# A nanobody interface on an Spx/MgsR family regulator

The surface covered by this nanobody consists of an exposed β-strand and the helices on either side of it. It belongs to the target, an Spx/MgsR family transcriptional regulator from Pseudomonadota.

Target sequence: MLRVFGIRRCDTMSRAMAWLNEHQLEFHLHDYKKDGVPADRLAGWIERAGWRAIVNTKGTTFRKLPPEVTADLDDARAQPLLTEHPSAIRRPIIEHGGHLLIGFDPAHWSEILKRKSNE

Starting nanobody sequence: QVQLQESGGGLVQPGGSLRLSCAASGLTISDYNMGWFRQAPGKEREFVAMINHRGSITDYADSVKGRFTISRDNGKNTVYLQMDSLKPEDTAVYYCAARDIRIYVPGSERAVDSWGQGTQVTVSS

Co-folded model of the target and the binder:
Amino acid sequence: MLRVFGIRRCDTMSRAMAWLNEHQLEFHLHDYKKDGVPADRLAGWIERAGWRAIVNTKGTTFRKLPPEVTADLDDARAQPLLTEHPSAIRRPIIEHGGHLLIGFDPAHWSEILKRKSNE
Amino acid sequence: QVQLQESGGGLVQPGGSLRLSCAASGLTISDYNMGWFRQAPGKEREFVAMINHRGSITDYADSVKGRFTISRDNGKNTVYLQMDSLKPEDTAVYYCAARDIRIYVPGSERAVDSWGQGTQVTVSS
């Protein structure tokens, strides 16, 4: 099953979900504001891709955080930071067939999401 | 034993070109998304370019788009980085990387299964 993680009321998420619908790809949306940050999945994403790939350091939420919170980030410190500030999680995150995709990228989504697993 | 061996680095003037090569042994590059990273003195290593295992998709850091081109030759088990219009800011040690095809995050070092030893590129007058 294709799973989409993010914040529903976001321009990037709207474009991403519209893209999935246009390509007739069924998905389940996990909205952090409604359903909370899934701690076990977040830990797994950080382990697989590293905190730098998961934390949106260029976004407004992250840039407004105090320097003592953001200086010296690592995998362990990113977990509670993102649990408290889900807007700082890069979005969307896609889980599909063992693949982990971070960010909306139609070219890569076409290559990965419209192919059978392990092709 | 897996080895990624970079070559083609050197000293070049601003505006010049270099072509880096990364020859793999002990792994078959067609099973990997291949990438290049670089590290300037006193800075963290940063993403430069990635090419997926099929060669159908490439990604570049904003700072090198339009100037650098990643390519692969699976028959020679080699990946390349063509660097044109070089600037002093491109001075760094360049590392080849073999990346897990199941994790698509171009800038992530965590997805890297194997690193090369690096080759120095110096852009100076």
């Amino acid at each position: 099953m294709l799973r989409v993680f993010g914040i529903r009321r976001c321009d990037t998420m709207s474009r991403a979900m519209a893209w999935l619908n246009e390509h007739q790809l069924e998905f389940h949306l996990h909205d952090y504001k409604k359903d909370g940050v899934p701690a076990d999945r977040l830990a797994g994403w950080i382990e697989r891709a590293g905190w730098r790939a998961i934390v949106n350091t260029k976004g407004t939420t992250f840039r407004k955080l105090p320097p003592e919170v953001t200086a010296d980030l690592d995998d362990a410190r990113a977990q509670p930071l993102l649990t408290e500030h889900p807007s700082a999680i890069r979005r969307p995150i896609i889980e599909h067939g063992g693949h982990l995709l971070i960010g909306f990228d139609p070219a890569h989504w076409s290559e990965i999401l419209k192919r059978k697993s392990n092709e | 034993q897996v080895q990624l061996q970079e070559s083609g680095g050197g000293l070049v003037q601003p505006g010049g070109s270099l072509r880096l090569s990364c020859a793999a042994s002990g792994l078959t590059i067609s099973d990997y998304n291949m990438g290049w990273f670089r590290q300037a003195p006193g800075k963290e290593r940063e993403f430069v370019a990635m090419i997926n295992h099929r060669g159908s998709i490439t990604d570049y850091a904003d700072s090198v788009k339009g100037r650098f081109t990643i390519s692969r030759d699976n028959g020679k088990n080699t990946v390349y980085l063509q660097m044109d219009s070089l600037k002093p800011e491109d001075t760094a040690v360049y590392y080849c990387a073999a990346r897990d095809i199941r994790i698509y995050v171009p800038g992530s070092e965590r997805a890297v299964d194997s690193w090369g030893q690096g080759t120095q590129v110096t852009v100076s007058s």

All structures and outcomes described here are computed, not measured. Numbering is sequential along each chain and follows no antibody scheme. Every mutation is in the binder, and each mutant is built from and compared with the reference, the best design so far.

## Polar contacts around the helices

The first mutation, Arg54→Phe, replaces a CDR2 arginine that forms a salt bridge with target Glu111 and lies near the like charge of target Arg115. Against the reference, predicted binding is worse. The mutant cannot be placed reliably, but a phenyl ring presumably offers the glutamate little.

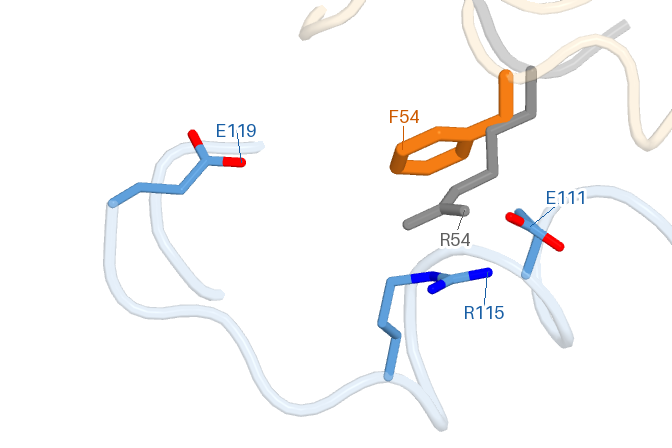
Arg54→Phe, with the old side chain in gray, the new one in orange and target Glu111, Arg115 and Glu119 in blue. The close-ups each come from a single predicted structure, whose polar contacts are dashed; the text goes by what most predictions agree on, which may be fewer bonds.

In CDR3, Ser108→Leu removes a hydroxyl that hydrogen-bonds to the backbone of target Ala49. The predicted outcome for binding is a decline. No dependable complex emerges, though leucine's side chain could not make that bond.

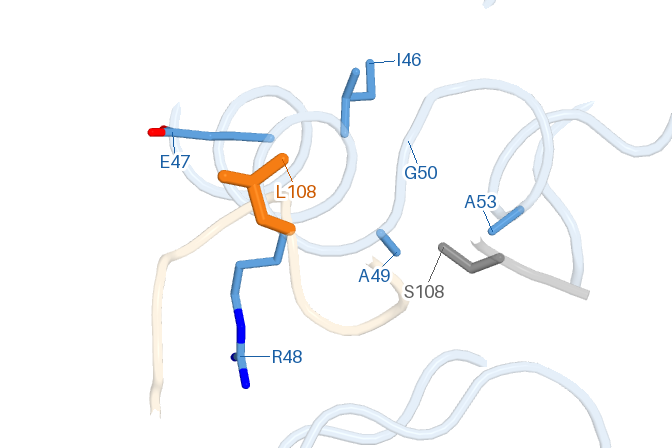
Ser108→Leu, laid onto the reference pose beside target Ile46 to Gly50 and Ala53.

Ser108→Pro exchanges the same hydroxyl for a rigid ring. This mutant's modelled affinity decreases. Its placement is uncertain, and the missing hydrogen-bond donor is a plausible cause shared with leucine.

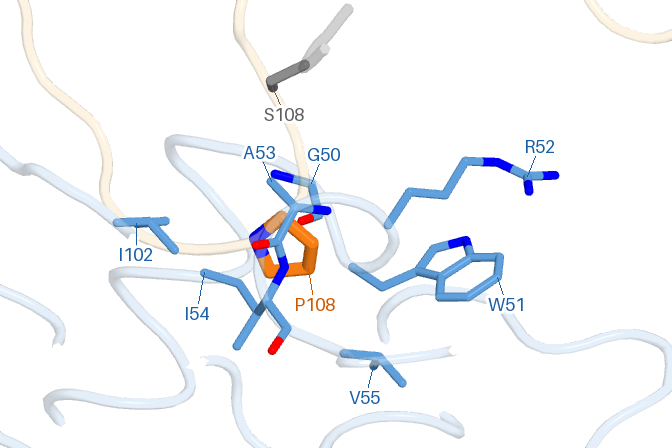
Ser108→Pro, laid onto the reference pose near target Gly50 to Val55 and Ile102.

Arg110→Gln alters a CDR3 residue that hydrogen-bonds to the target backbone at Ile46 and Glu47, lies along Arg48, Ala49 and Gly50, and forms a salt bridge with Asp75. Predicted affinity is diminished, so the starting design remains the reference. No clear binding mode is found; glutamine, shorter and neutral, probably cannot serve both the helix end and the aspartate.

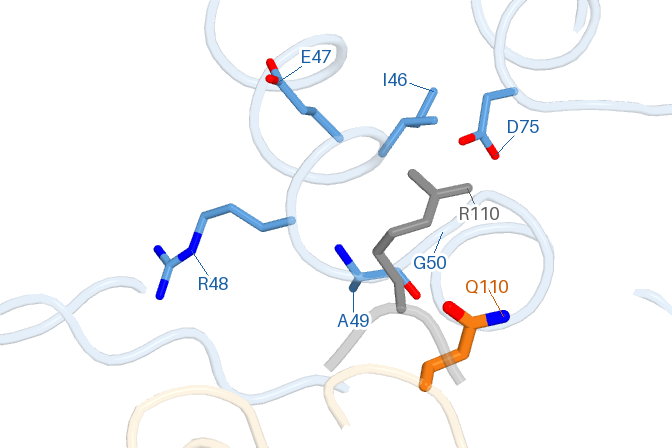
Arg110→Gln, with target Ile46 to Gly50 and Asp75.

## The strand edge and its flanks

Ile57→Thr + Arg102→Lys changes two loops. Ile57 in CDR2 rests against target His108 and Glu111, while Arg102 in CDR3 pairs backbone to backbone with target Leu100. In predicted binding the advantage goes to the mutant, which becomes the reference. Thr57 now touches target Ala107. Lys102 keeps the pairing, lies against target Gly98 and His99, and hydrogen-bonds to the Gly97 backbone. Binder Tyr104 gains a backbone bond to target Ile102, while binder Asp59 loses its bond to His108. A closer fit along the strand may explain the gain, but this mutant does not separate the two mutations.

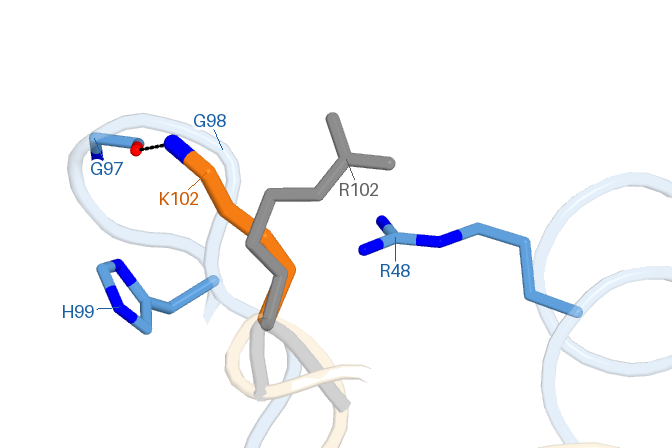
Arg102→Lys, with target Arg48, Gly97, Gly98 and His99.

Ile103→Gly deletes a CDR3 side chain that leans on target Arg48. Relative to the reference, computed binding is far worse. No trustworthy pose results; glycine likely both sacrifices packing and loosens the segment that pairs with the strand.

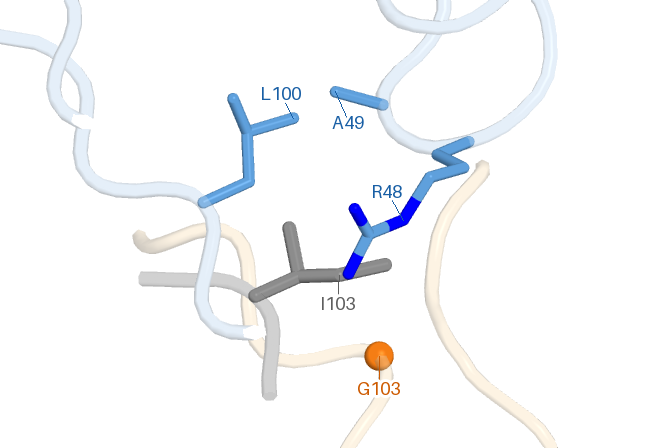
Ile103→Gly, laid onto the reference pose with target Arg48, Ala49 and Leu100.

Ile103→Glu + Tyr104→Gln replaces that isoleucine and its neighbour. The tyrosine makes backbone bonds with target Leu100 and Ile102, contacts Leu101, Asp105 and His108, and hydrogen-bonds to Asp105. The expected result is a large decline in binding. The geometry is unresolved, but any attraction between the glutamate and target Arg48 apparently fails to offset the loss of two packing side chains.

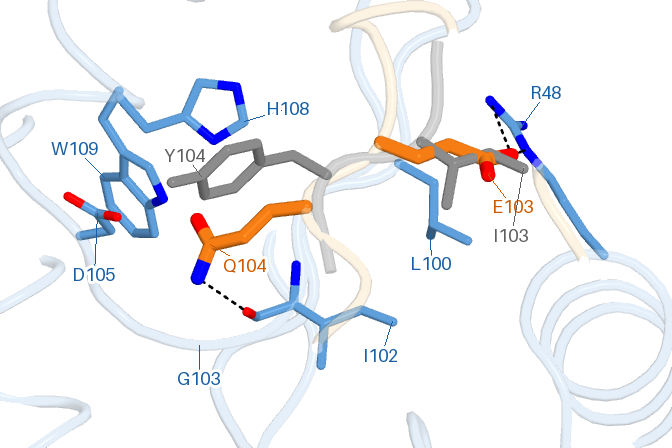
Ile103→Glu + Tyr104→Gln, with target residues including Arg48, Leu100, Ile102, Asp105 and His108.

Arg54→Asn returns to the CDR2 arginine, which pairs with target Glu111 and now also lies against Arg115. The mutant's predicted affinity falls. Asn54 hydrogen-bonds to Glu111, but the salt bridge is gone. Together with the phenylalanine result, this suggests that arginine's charge and reach outweigh repulsion from Arg115.

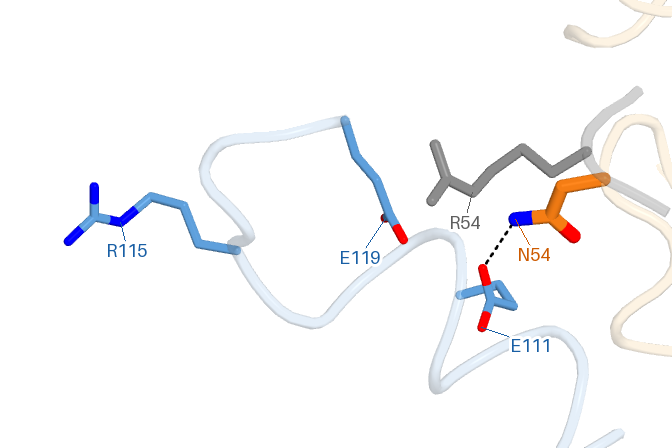
Arg54→Asn, with target Glu111, Arg115 and Glu119.

Val105→Ile + Ser108→Arg enlarges two CDR3 residues, the valine touching target Ala53 and Ile102 and the serine bonded to target Ala49. Modelled affinity is greatly diminished. No convincing complex is obtained. Crowding and loss of the hydroxyl are both possible causes, and neither mutation can be blamed alone.

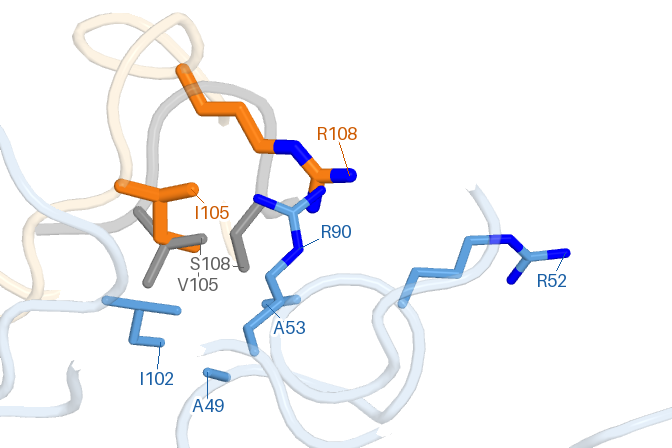
Val105→Ile + Ser108→Arg, with target Ala49, Arg52, Ala53, Arg90 and Ile102.

Tyr104→His puts a smaller ring where tyrosine pairs with the strand and touches target Leu101, Asp105 and His108. Predicted binding favors the mutant, which is carried forward. His104 keeps the Leu100 backbone bond, hydrogen-bonds to target His99, and nestles against His99, Leu100, Leu101 and Ile112. Binder Ile103 adds contacts with target Ala49 and Leu100, and binder Asp59 regains its bond to His108. The compact, polar ring seems to fit better beside the strand.

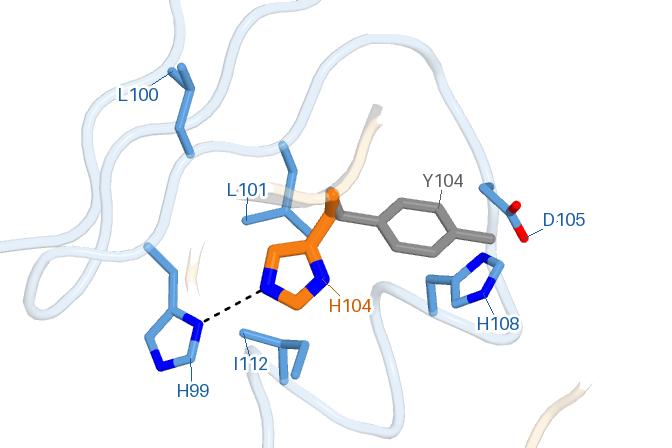
Tyr104→His, with target His99, Leu100, Leu101, Asp105, His108 and Ile112.

## The base of CDR2

Met50→Ser shortens a CDR2 residue that has no persistent contact with the target. Compared with the reference, predicted binding is better, and the mutation is kept. Ser50 has no persistent contact either, so the contacts do not explain the gain.

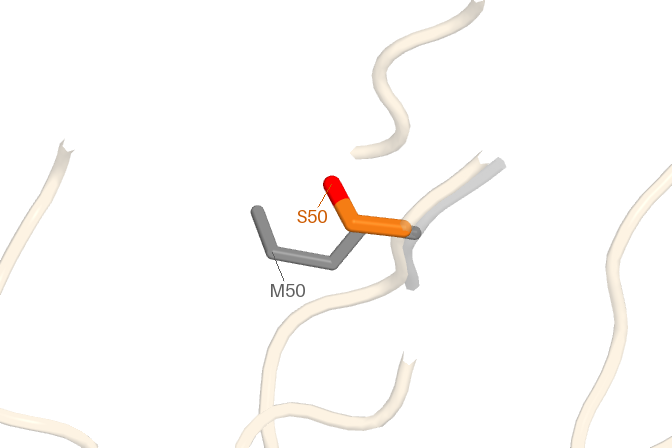
Met50→Ser, with no target residue near enough to be drawn.

## CDR3 beside target Ala49

Ser108→Pro is now made in the updated reference, where the serine still bonds to target Ala49. The computed outcome is a steep decline in binding. Pro108 makes no lasting contact, and the nanobody shifts. Binder Asp100 gains a salt bridge with target Arg48, and His104 a backbone bond with target Ile102. In CDR2, Ser56 loses a hydrogen bond to target Glu111, Thr57 leaves target His108, and Asp59 moves away from the like charge of target Asp105. The serine may therefore help set the binder's orientation.

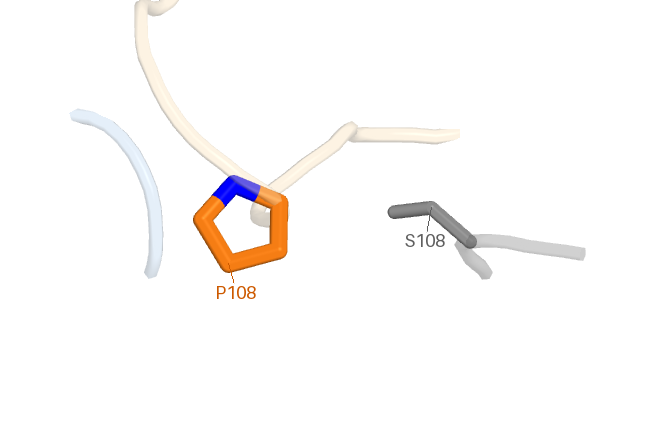
Ser108→Pro, with the reference binder laid onto the new pose and no target residue in drawing range.

Ser108→Gly removes the side chain bonded to Ala49 without adding bulk. The mutant's predicted affinity decreases sharply. Gly108 has no stable contact, and the pose shifts with the same gains and losses as for proline. Crowding alone is thus unlikely to explain this position's sensitivity.

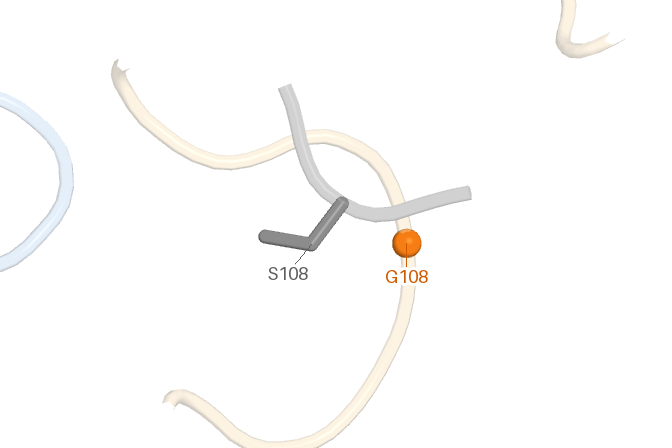
Ser108→Gly, with the reference binder laid onto the new pose and no target residue close enough to show.

Ser108→Gln substitutes a longer polar side chain for the partner of Ala49. Expected affinity is much diminished, and serine stays. Gln108 only grazes target Arg52, Ala53 and Arg90. The pose shifts with the same exchange of contacts, and binder Pro106 also meets target Asp105. Polarity appears insufficient without serine's short reach.

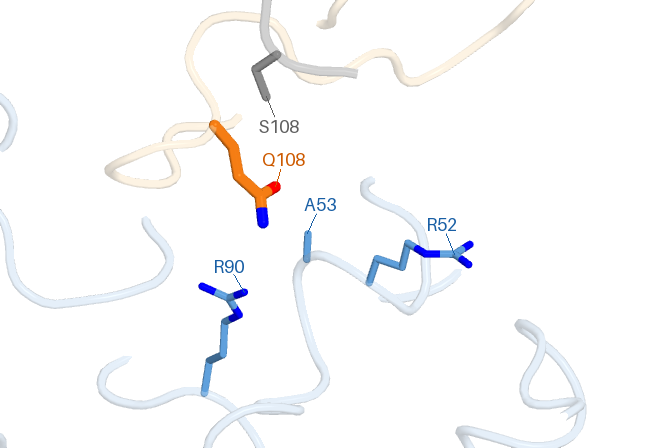
Ser108→Gln, with the reference binder laid onto the new pose near target Arg52, Ala53 and Arg90.

## The two helical margins

Thr57→Ile restores the starting residue where threonine currently touches target His108. The advantage in modelled binding lies with the mutant, which becomes the reference. Ile57 covers both His108 and Glu111, and binder Arg54 settles against target Arg115. The larger nonpolar surface probably suits this helix. The result also suggests that Lys102 drove the earlier paired gain, although the background has since changed.

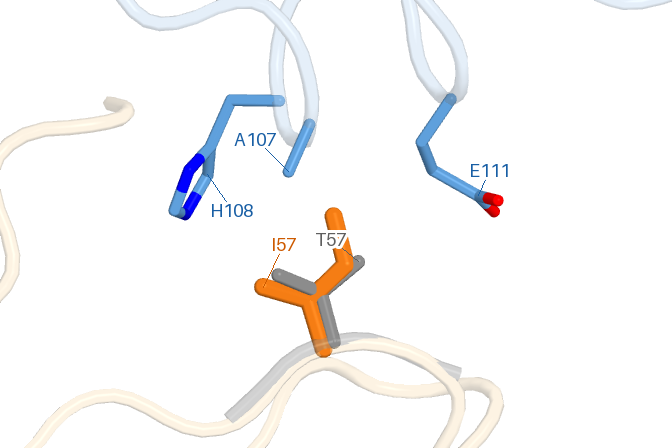
Thr57→Ile, with target Ala107, His108 and Glu111.

Arg110→Ser truncates the arginine that spans target Ile46 to Gly50 and pairs with Asp75. Against the reference, predicted binding is far worse. Ser110 bonds to the backbone of target Ala49 and Ala53 and touches the latter. Binder Lys102, His104 and Pro106 gain contacts, but Ile103 and His104 lose packing on the strand, and framework Glu44 loses its salt bridge to target Arg52. As with glutamine, the missing length and charge are the likely cause.

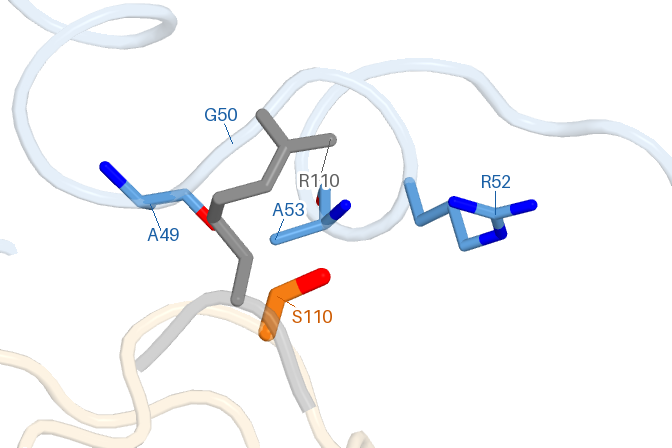
Arg110→Ser, with the reference binder laid onto the new pose beside target Ala49, Gly50, Arg52 and Ala53.

## The interface as a whole

The best design carries Met50→Ser + Arg102→Lys + Tyr104→His. It has a confidently modelled interface and is predicted to bind far better than the starting nanobody.

Final sequence: QVQLQESGGGLVQPGGSLRLSCAASGLTISDYNMGWFRQAPGKEREFVASINHRGSITDYADSVKGRFTISRDNGKNTVYLQMDSLKPEDTAVYYCAARDIKIHVPGSERAVDSWGQGTQVTVSS

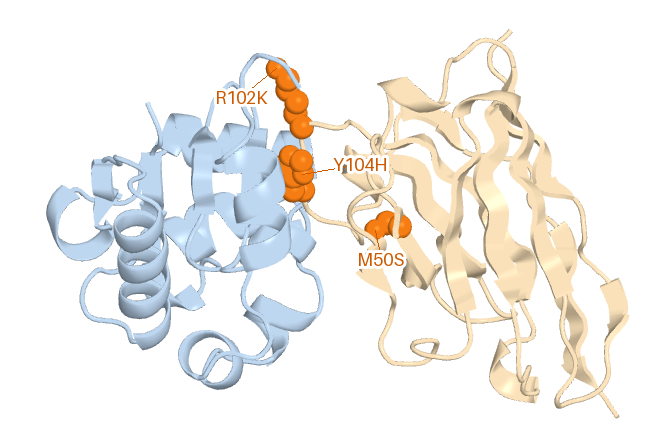
The final complex, with the target in pale blue, the binder in pale orange and the side chains of Ser50, Lys102 and His104 as orange spheres.

The predictions favor a CDR3 that pairs with the target backbone at Leu100, with nonpolar packing from Ile103, a compact polar ring at 104 and probably lysine at 102. Around target Ile46 to Gly50, they favor the small hydroxyl of binder Ser108 and the long, positive side chain of Arg110, which also reaches target Asp75. In CDR2 they prefer arginine at 54 opposite target Glu111, isoleucine at 57 against target His108 and, for reasons unexplained, serine at 50. They argue against neutral replacements for Arg54 or Arg110, stripping the side chain from 103, pairing Glu103 with Gln104, and replacing Ser108, whether alone or together with a larger residue at 105.